# Design review: a minibinder for a pectinesterase inhibitor domain

The site on this pectinesterase inhibitor domain-containing protein from Buddleja alternifolia poses a mixed chemical problem. Its helices and an adjoining loop present hydrophobic side chains among lysines and arginines, so a binder has to cover a greasy surface while accommodating positive charge.

Target sequence: MAEFKFNYLFLATAAVVLIAASNSPFAAARSYIGVNQFCRTSDYRRICTKMVKNATTWQEASLNAVTATLELAKRIQAVAPLMKPVLDEKLMKTCQDQIDSQVEDIETSFNALKRNDTASIHTRLGAALSNESCQDTVKESGVEFPLAKAFGYLSRHVDNSLAVVLQI

Starting binder, 69 residues: ESEEAKILNKLALLQFKKEIPEAMLEDADEESGEEYREAIEKEIEEINEKMAELEKELKKVQKEEKKKQ

A model of the two together, with the target as the first chain:
Amino acid sequence: MAEFKFNYLFLATAAVVLIAASNSPFAAARSYIGVNQFCRTSDYRRICTKMVKNATTWQEASLNAVTATLELAKRIQAVAPLMKPVLDEKLMKTCQDQIDSQVEDIETSFNALKRNDTASIHTRLGAALSNESCQDTVKESGVEFPLAKAFGYLSRHVDNSLAVVLQI
Amino acid sequence: ESEEAKILNKLALLQFKKEIPEAMLEDADEESGEEYREAIEKEIEEINEKMAELEKELKKVQKEEKKKQ
């Protein structure tokens, strides 16, 4: 028996379970299946729903969102030095400093989440979100930015983590 | 650093660079217009073409180093 077929059947039944929670069972149920409940205030709801996976509690959703954000940030941090042939030394330092600082802010937020310290999470994720030194400096220089989409995708992840944690 | 290492580093950067628009395309299928998706698909294709050129160059460099031994 193929394990793949059992996985499809299980996923189909899990989707049906969400229908009963809506005010208008059939119409509202379809929108709930597409968007996790903790992502309702997000500007990037599909990204947010992927980040929180199948979370059913605020703590689980917040942990999953911040973890996904931290993982992306660390991947960008790891590959950022590979931009060196394209970016000059000053641009490289600015961009590396930005991602290093963002990883630190997000990691601090991850640790604060273990203490339910939402004020610290708000402050640190806010700092990570507003840090655009690399984007600004590269734009001023007119050089093509090899990881522009990656840094933008990270900004969407940070924004989503704020939306999940703060529910606003 | 060797020519082989330089090419491998370029390939590694392009591989990661490609993963982001691939993820964005997956996210965009339900929220975006056709022009947005076409632009992302074009970028992915351009990255694939550049990687294919670098893989061809890599094979050439590896073959030349083998001959010098």
């Amino acid at each position: 028996m193929a394990e793949f077929k059992f996985n499809y059947l299980f996923l189909a039944t899990a989707a049906v379970v969400l229908i009963a929670a809506s005010n208008s069972p059939f119409a509202a149920a379809r929108s709930y299946i597409g968007v996790n409940q903790f992502c309702r205030t997000s500007d990037y709801r599909r990204i947010c729903t992927k980040m929180v996976k199948n979370a059913t509690t605020w703590q689980e959703a917040s942990l999953n969102a911040v973890t996904a954000t931290l993982e992306l940030a660390k991947r960008i941090q790891a590959v950022a030095p590979l931009m060196k042939p394209v970016l000059d030394e000053k641009l490289m330092k600015t961009c590396q400093d930005q991602i290093d600082s963002q990883v630190e802010d997000i990691e601090t937020s991850f640790n604060a989440l273990k203490r339910n310290d939402t004020a610290s999470i708000h402050t640190r994720l806010g700092a990570a979100l507003s840090n655009e030194s690399c984007q600004d400096t590269v734009k001023e220089s007119g050089v093509e930015f090899p990881l522009a989409k990656a840094f933008g995708y990270l900004s969407r992840h940070v924004d989503n983590s704020l939306a999940v944690v703060l529910q606003i | 650093e060797s020519e082989e290492a330089k090419i491998l580093n370029k390939l590694a950067l392009l591989q990661f660079k490609k993963e982001i628009p691939e993820a964005m395309l997956e996210d965009a299928d339900e929220e975006s217009g056709e022009e947005y998706r076409e632009a992302i698909e074009k970028e992915i294709e351009e990255i694939n073409e550049k990687m294919a050129e670098l893989e061809k160059e890599l094979k050439k460099v590896q073959k030349e180093e083998k001959k010098k031994q």

All structures were computed, and the effect of each swap on binding was predicted rather than measured.

In the starting model, the binder's first helix lay across the site, with L13, F16 and I20 against a patch that included the target's V79, L82, L147 and A150. Binder residues E19, E26 and D27 paired with target charges, as did E43 from the second helix. Each candidate was made from the running best and compared with it.

## 1. E43->Y

With E43->Y, the binder was expected to bind far less tightly. From the second helix, E43 had rested against the target's K149 and formed a salt bridge with it. Tyrosine is bulkier and cannot supply that negative charge, and the variant could not be placed on the target with confidence. Either difference may have been responsible, and the starting design stayed.

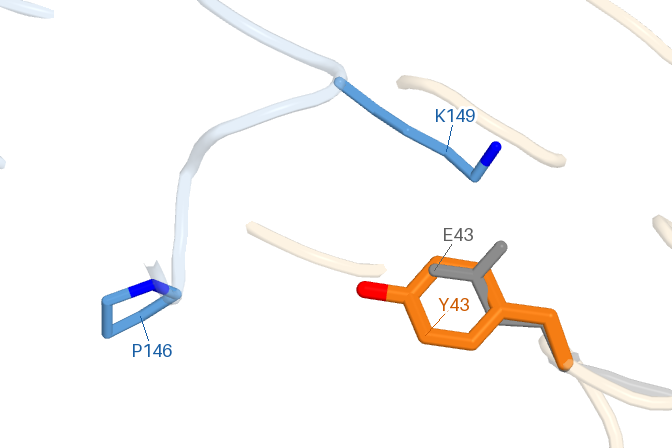
E43->Y near target P146 and K149, with the variant laid onto the earlier pose, the old side chain in gray, the new one in orange and target residues in blue. Only one of the repeated predictions is pictured each time, with dashes for its possible hydrogen bonds; some don't hold up in repeat predictions, and the text doesn't count them.

## 2. E30->P

Put simply, E30->P left the binder predicted to stick about as before. This loop glutamate had no lasting contact with the target. Proline lay against the target's R46 and the pose shifted, but the added contact brought no evident benefit, and the swap was not kept.

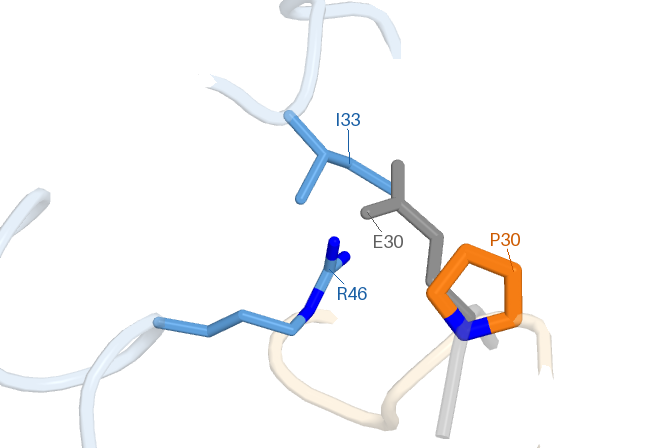
E30->P near target I33 and R46, with the old binder laid onto the new pose.

## 3. I20->M/D27->Y

Against the target, the I20->M/D27->Y variant was predicted to perform far worse than the running best. Both positions lay on the first helix. I20 had fitted against the target's K149, A150 and Y153, while D27 had touched I47, formed a salt bridge with K50 and hydrogen-bonded to Y153.

No reliable pose emerged, and the pair was dropped. Flexible methionine may have fitted less well than branched isoleucine, and tyrosine removed a well-connected carboxylate, but the two effects could not be separated.

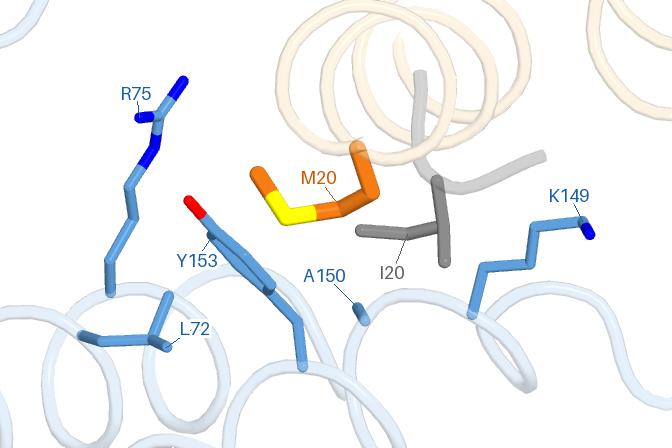
I20->M with target L72, R75, K149, A150 and Y153.

## 4. K17->R

With K17->R, the binder was expected to bind more tightly. Lysine, on the first helix, had simply leaned on P146 in the target's loop. Arginine kept that contact, donated a hydrogen bond to the P146 backbone and reached the target's E144 to form a salt bridge. Its broad guanidinium group probably suited the loop's exposed oxygens better than lysine's single amine. This candidate became the running best.

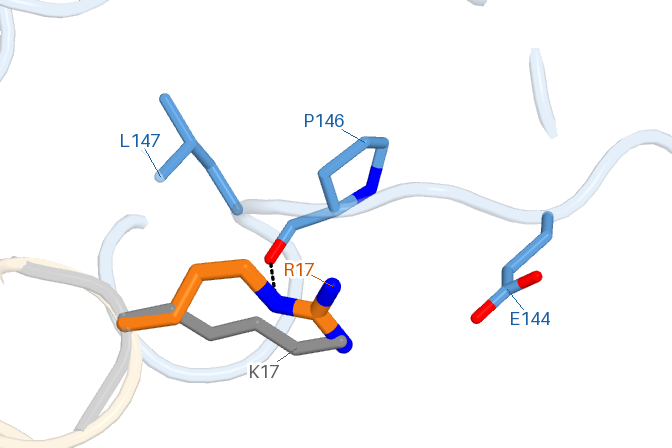
K17->R beside target E144, P146 and L147, with the old binder laid onto the new pose.

## 5. E19->L

Put simply, E19->L made the binder stick far less tightly in the prediction. E19 had formed a salt bridge with the target's R75, beside the hydrophobic patch. Leucine offered that arginine no countercharge, which plausibly explained why the model no longer settled on a dependable pose. E19 was retained.

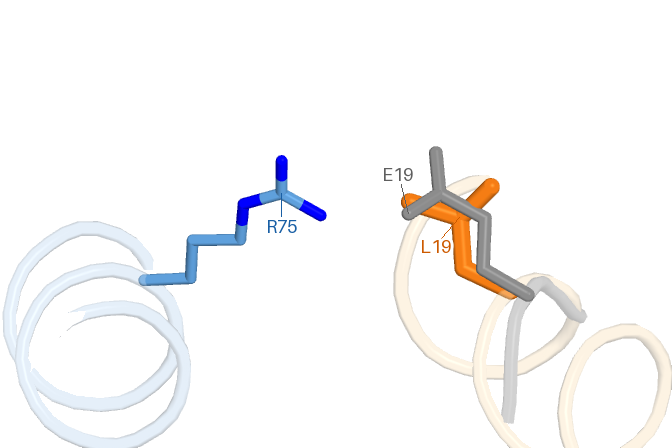
E19->L with target R75.

## 6. N9->I/M24->Y

Against the target, the N9->I/M24->Y variant was computed to perform far worse than the running best. On the first helix, N9 had touched the target's L82 and M24 had lain against Y153. Isoleucine beside a leucine and tyrosine beside a tyrosine sound compatible, yet the variant's placement was uncertain. A rigid ring may have crowded the space that methionine occupied, though the swap at position 9 could equally have been the cause. Neither was kept.

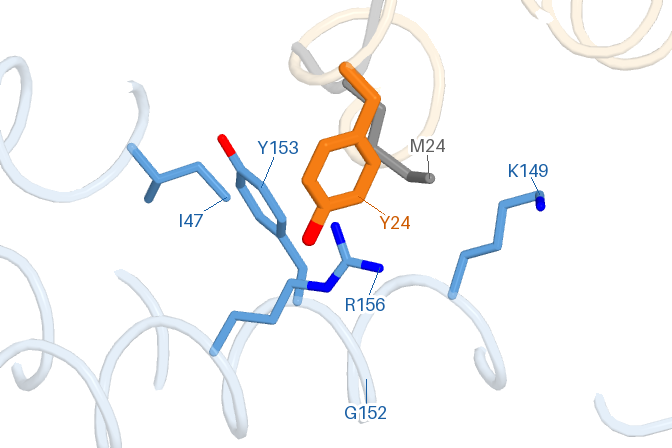
M24->Y near target I47, K149, G152, Y153 and R156, with the variant laid onto the earlier pose.

## 7. A28->S

With A28->S, the binder was expected to bind about as tightly. This loop alanine had only grazed the target's R46, and serine's hydroxyl found no regular partner on the target. Little was lost or gained, and the running best was unchanged.

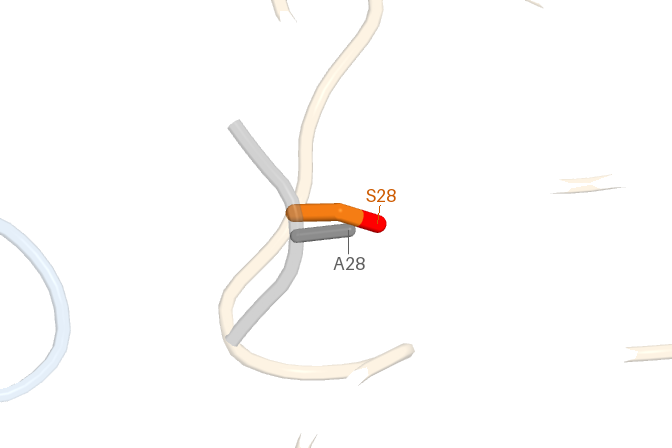
A28->S, with no target residue close enough to be drawn.

## 8. M51->S

Put simply, M51->S left the binder predicted to stick far less tightly. Neither residue at this second-helix position made sustained contact with the target, so the contacts did not explain the loss. One possibility is that methionine helped hold the binder's helices together, a job for which small, polar serine is poorly suited. M51 stayed.

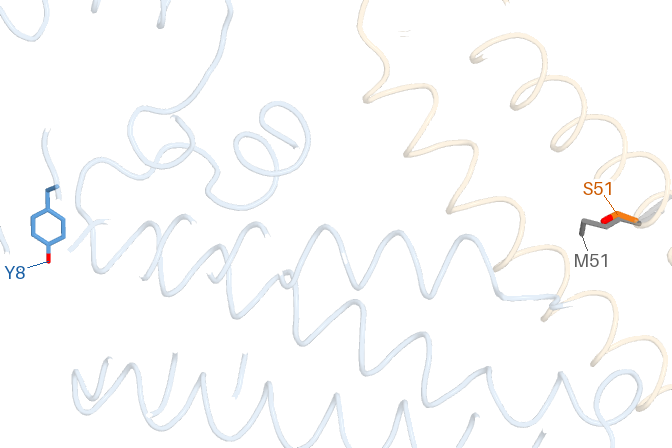
M51->S with target Y8.

## 9. M24->L/I40->L

Against the target, the M24->L/I40->L variant was predicted to perform better than the running best. L24 preserved methionine's contact with the target's Y153. On the second helix, I40 had made no consistent target contact, whereas L40 just brushed K149, and the pose shifted.

Leucine is less flexible than methionine and favors helices more than isoleucine does, so the pair may have presented a better-organized hydrophobic face. Neither swap could be credited alone, and both were carried forward.

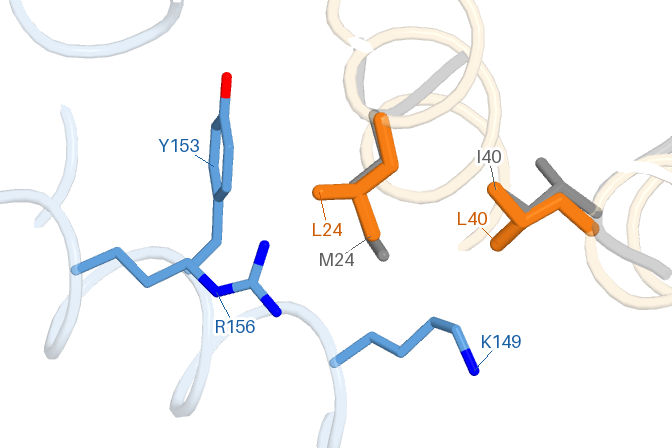
M24->L/I40->L with target K149, Y153 and R156.

## 10. E43->Y

With E43->Y, now on the design carrying R17, L24 and L40, the binder was expected to bind far less tightly. As in the first candidate, replacing the glutamate that lay along the target's K149 and paired with its charge left no trustworthy pose. The same result on two backgrounds strengthened the case for an acid here, and E43 remained.

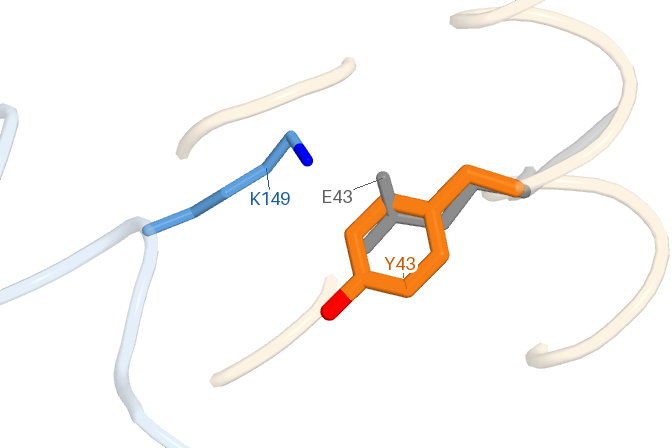
E43->Y near target K149, with the variant laid onto the earlier pose.

## 11. P21->A

Put simply, P21->A made the binder stick more tightly, as modelled. Proline had only skimmed the target's K149, and alanine made no persistent target contact, but the binder's L40 now settled against that lysine.

The benefit was therefore probably indirect. Proline within a helix lacks a backbone hydrogen-bond donor and tends to cause a kink, so alanine may have regularized the first helix and let its neighbors sit closer. This candidate became the running best.

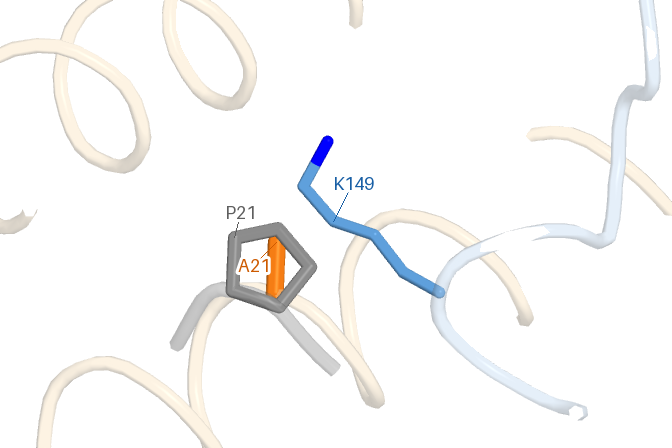
P21->A with target K149.

## 12. R17->E/E19->Y

Against the target, the R17->E/E19->Y variant was computed to perform worse than the running best. R17 had touched the target's P146 and hydrogen-bonded to its backbone. E17 instead lay against P146, L147 and K149 and accepted backbone hydrogen bonds from K149 and A150. Y19 only grazed R75, where glutamate had formed a salt bridge.

Elsewhere, the binder's L13 reached target M83, A21 met K149 and Y36 hydrogen-bonded to R156, while L40 lost its contact with K149. The new contacts evidently did not make up for what was surrendered. Losing the R75 salt bridge fitted the result for E19->L, although this decline was milder and could not be assigned to either swap. Both were discarded.

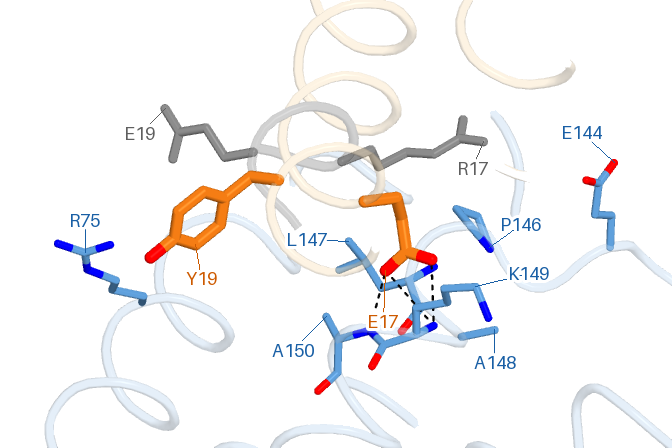
R17->E/E19->Y with target R75, E144, P146, L147, A148, K149 and A150.

## 13. A23->K

With A23->K, the binder was expected to bind just about as tightly. Alanine and lysine both rested on the target's Y153 from the first helix. The carbons near the backbone probably supplied the contact in each case, leaving lysine's charge with little to add. A23 was retained.

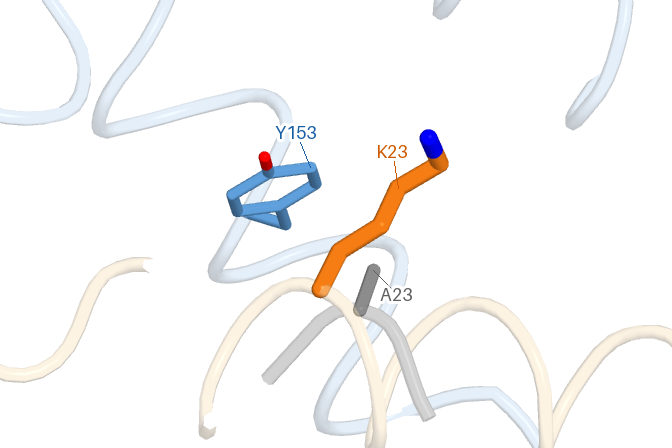
A23->K with target Y153.

## 14. E46->A

Put simply, E46->A left the binder predicted to stick much as before. Neither side chain at this second-helix position engaged the target. Unlike nearby E43, this glutamate had no target partner, which probably made its charge dispensable. The swap was not adopted.

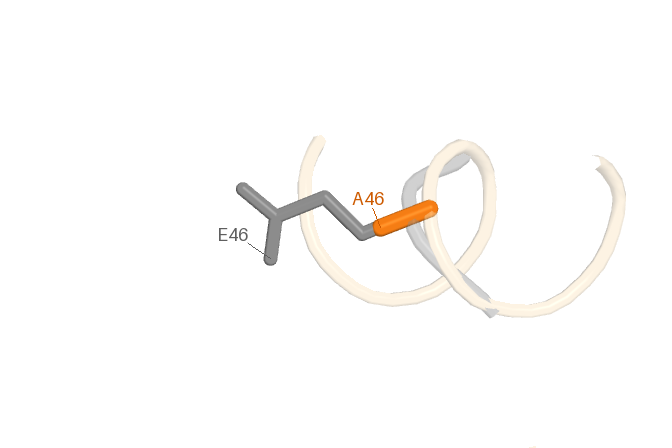
E46->A, with no target residue close enough to be drawn.

## 15. E30->P

Against the target, the E30->P variant was predicted to perform on par with the running best. By now the loop glutamate lightly touched the target's R46, and proline made fuller contact with it. As in the second candidate, this brought no clear advantage, and E30 stayed.

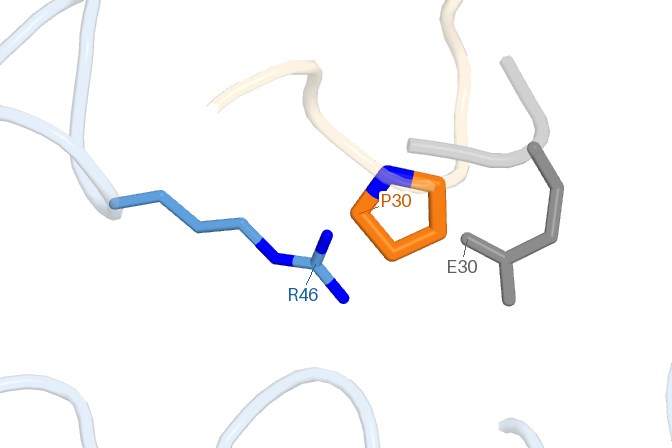
E30->P with target R46.

## 16. E31->D

With E31->D, the binder was expected to bind about as tightly. The swap shortened a loop side chain while preserving its charge, and neither version held a contact with the target. The running best stood.

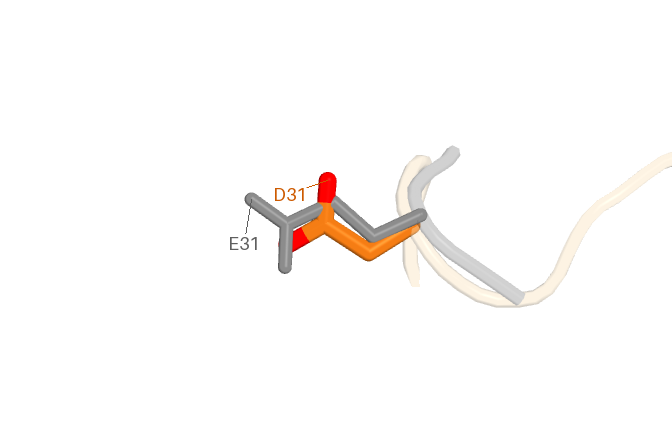
E31->D, with the old binder laid onto the new pose and no target residue close enough to be drawn.

## 17. L13->Q

Put simply, L13->Q made the binder stick far less tightly in the model. From the first helix, leucine had nestled against the target's L82 and L147. Glutamine touched V79 and L82 and hydrogen-bonded to the L82 backbone, but lost L147, which the binder's R17 now contacted. That hydrogen bond probably could not repay the cost of putting a polar amide into a hydrophobic patch. L13 was kept.

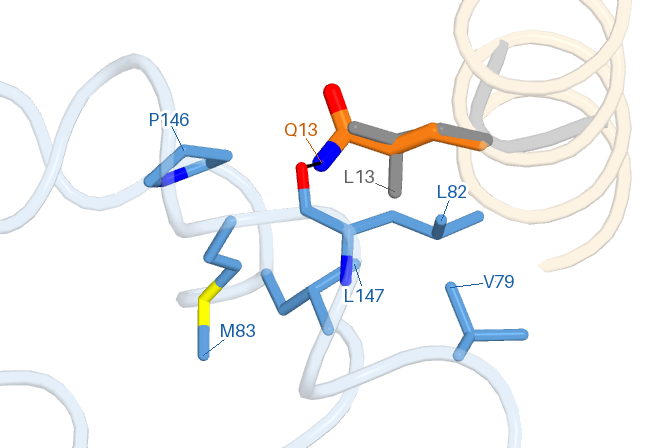
L13->Q near target V79, L82, M83, P146 and L147, with the old binder laid onto the new pose.

## 18. L13->Y

Against the target, the L13->Y variant was computed to perform worse than the running best. Tyrosine kept leucine's contacts with the target's L82 and L147 and added V79. The binder's F16 also reached L72, while R17 gave up its packing against P146 and touched L147.

The ring's nonpolar surface may explain why it cost less than glutamine, while its bulk may have disturbed the fit of R17. Both results pointed to a compact hydrophobe, and leucine stayed.

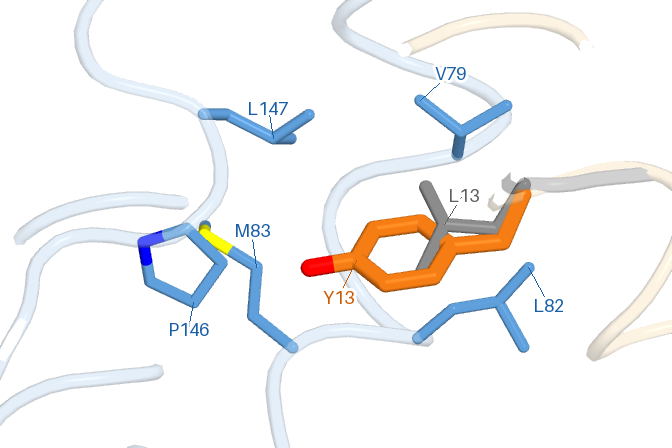
L13->Y near target V79, L82, M83, P146 and L147, with the old binder laid onto the new pose.

## The resulting design

The best design overall was candidate 11, carrying K17->R/P21->A/M24->L/I40->L. It was predicted to bind far better than the start, with a confidently modelled interface.

Final sequence: ESEEAKILNKLALLQFRKEIAEALLEDADEESGEEYREALEKEIEEINEKMAELEKELKKVQKEEKKKQ

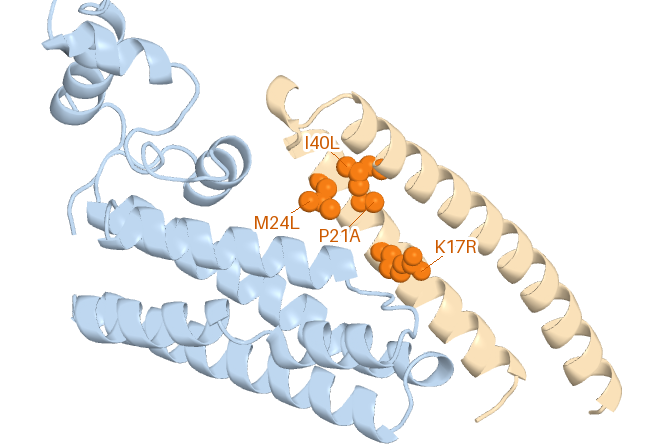
The whole final complex, with the target in pale blue, the binder in pale orange and side chains that differ from the start as orange spheres.

## What this target wants

The predictions favored a hydrophobic stripe along the binder's first helix. L13 covered the target's L82 and L147, and did better than a polar or a larger aromatic replacement. F16, never varied, spanned target R75, I76, V79, L147 and A150. Binder I20 and L24 continued the stripe over K149 and Y153, with L40 meeting K149 from the second helix.

Around that stripe, the models favored acids facing the target's bases: binder E19 for R75, E43 for K149, and E26 and D27 for K50. The evidence was firmest for E43 and E19, since D27 was changed only in a pair and E26 not at all. At binder position 17, arginine was preferred to lysine. Its hydrogen bond to the target's P146 backbone persisted in the final model, although its salt bridge with E144 did not.

The predictions argued against trading paired acids for uncharged bulk, keeping proline at binder position 21, or shrinking M51 to serine, even though that methionine made no steady target contact. The swaps tried at binder positions 23, 28, 30, 31 and 46 were tolerated without benefit. Extra contacts alone were a poor guide, and the favored designs preserved both the hydrophobic fit and the charge pairs around it.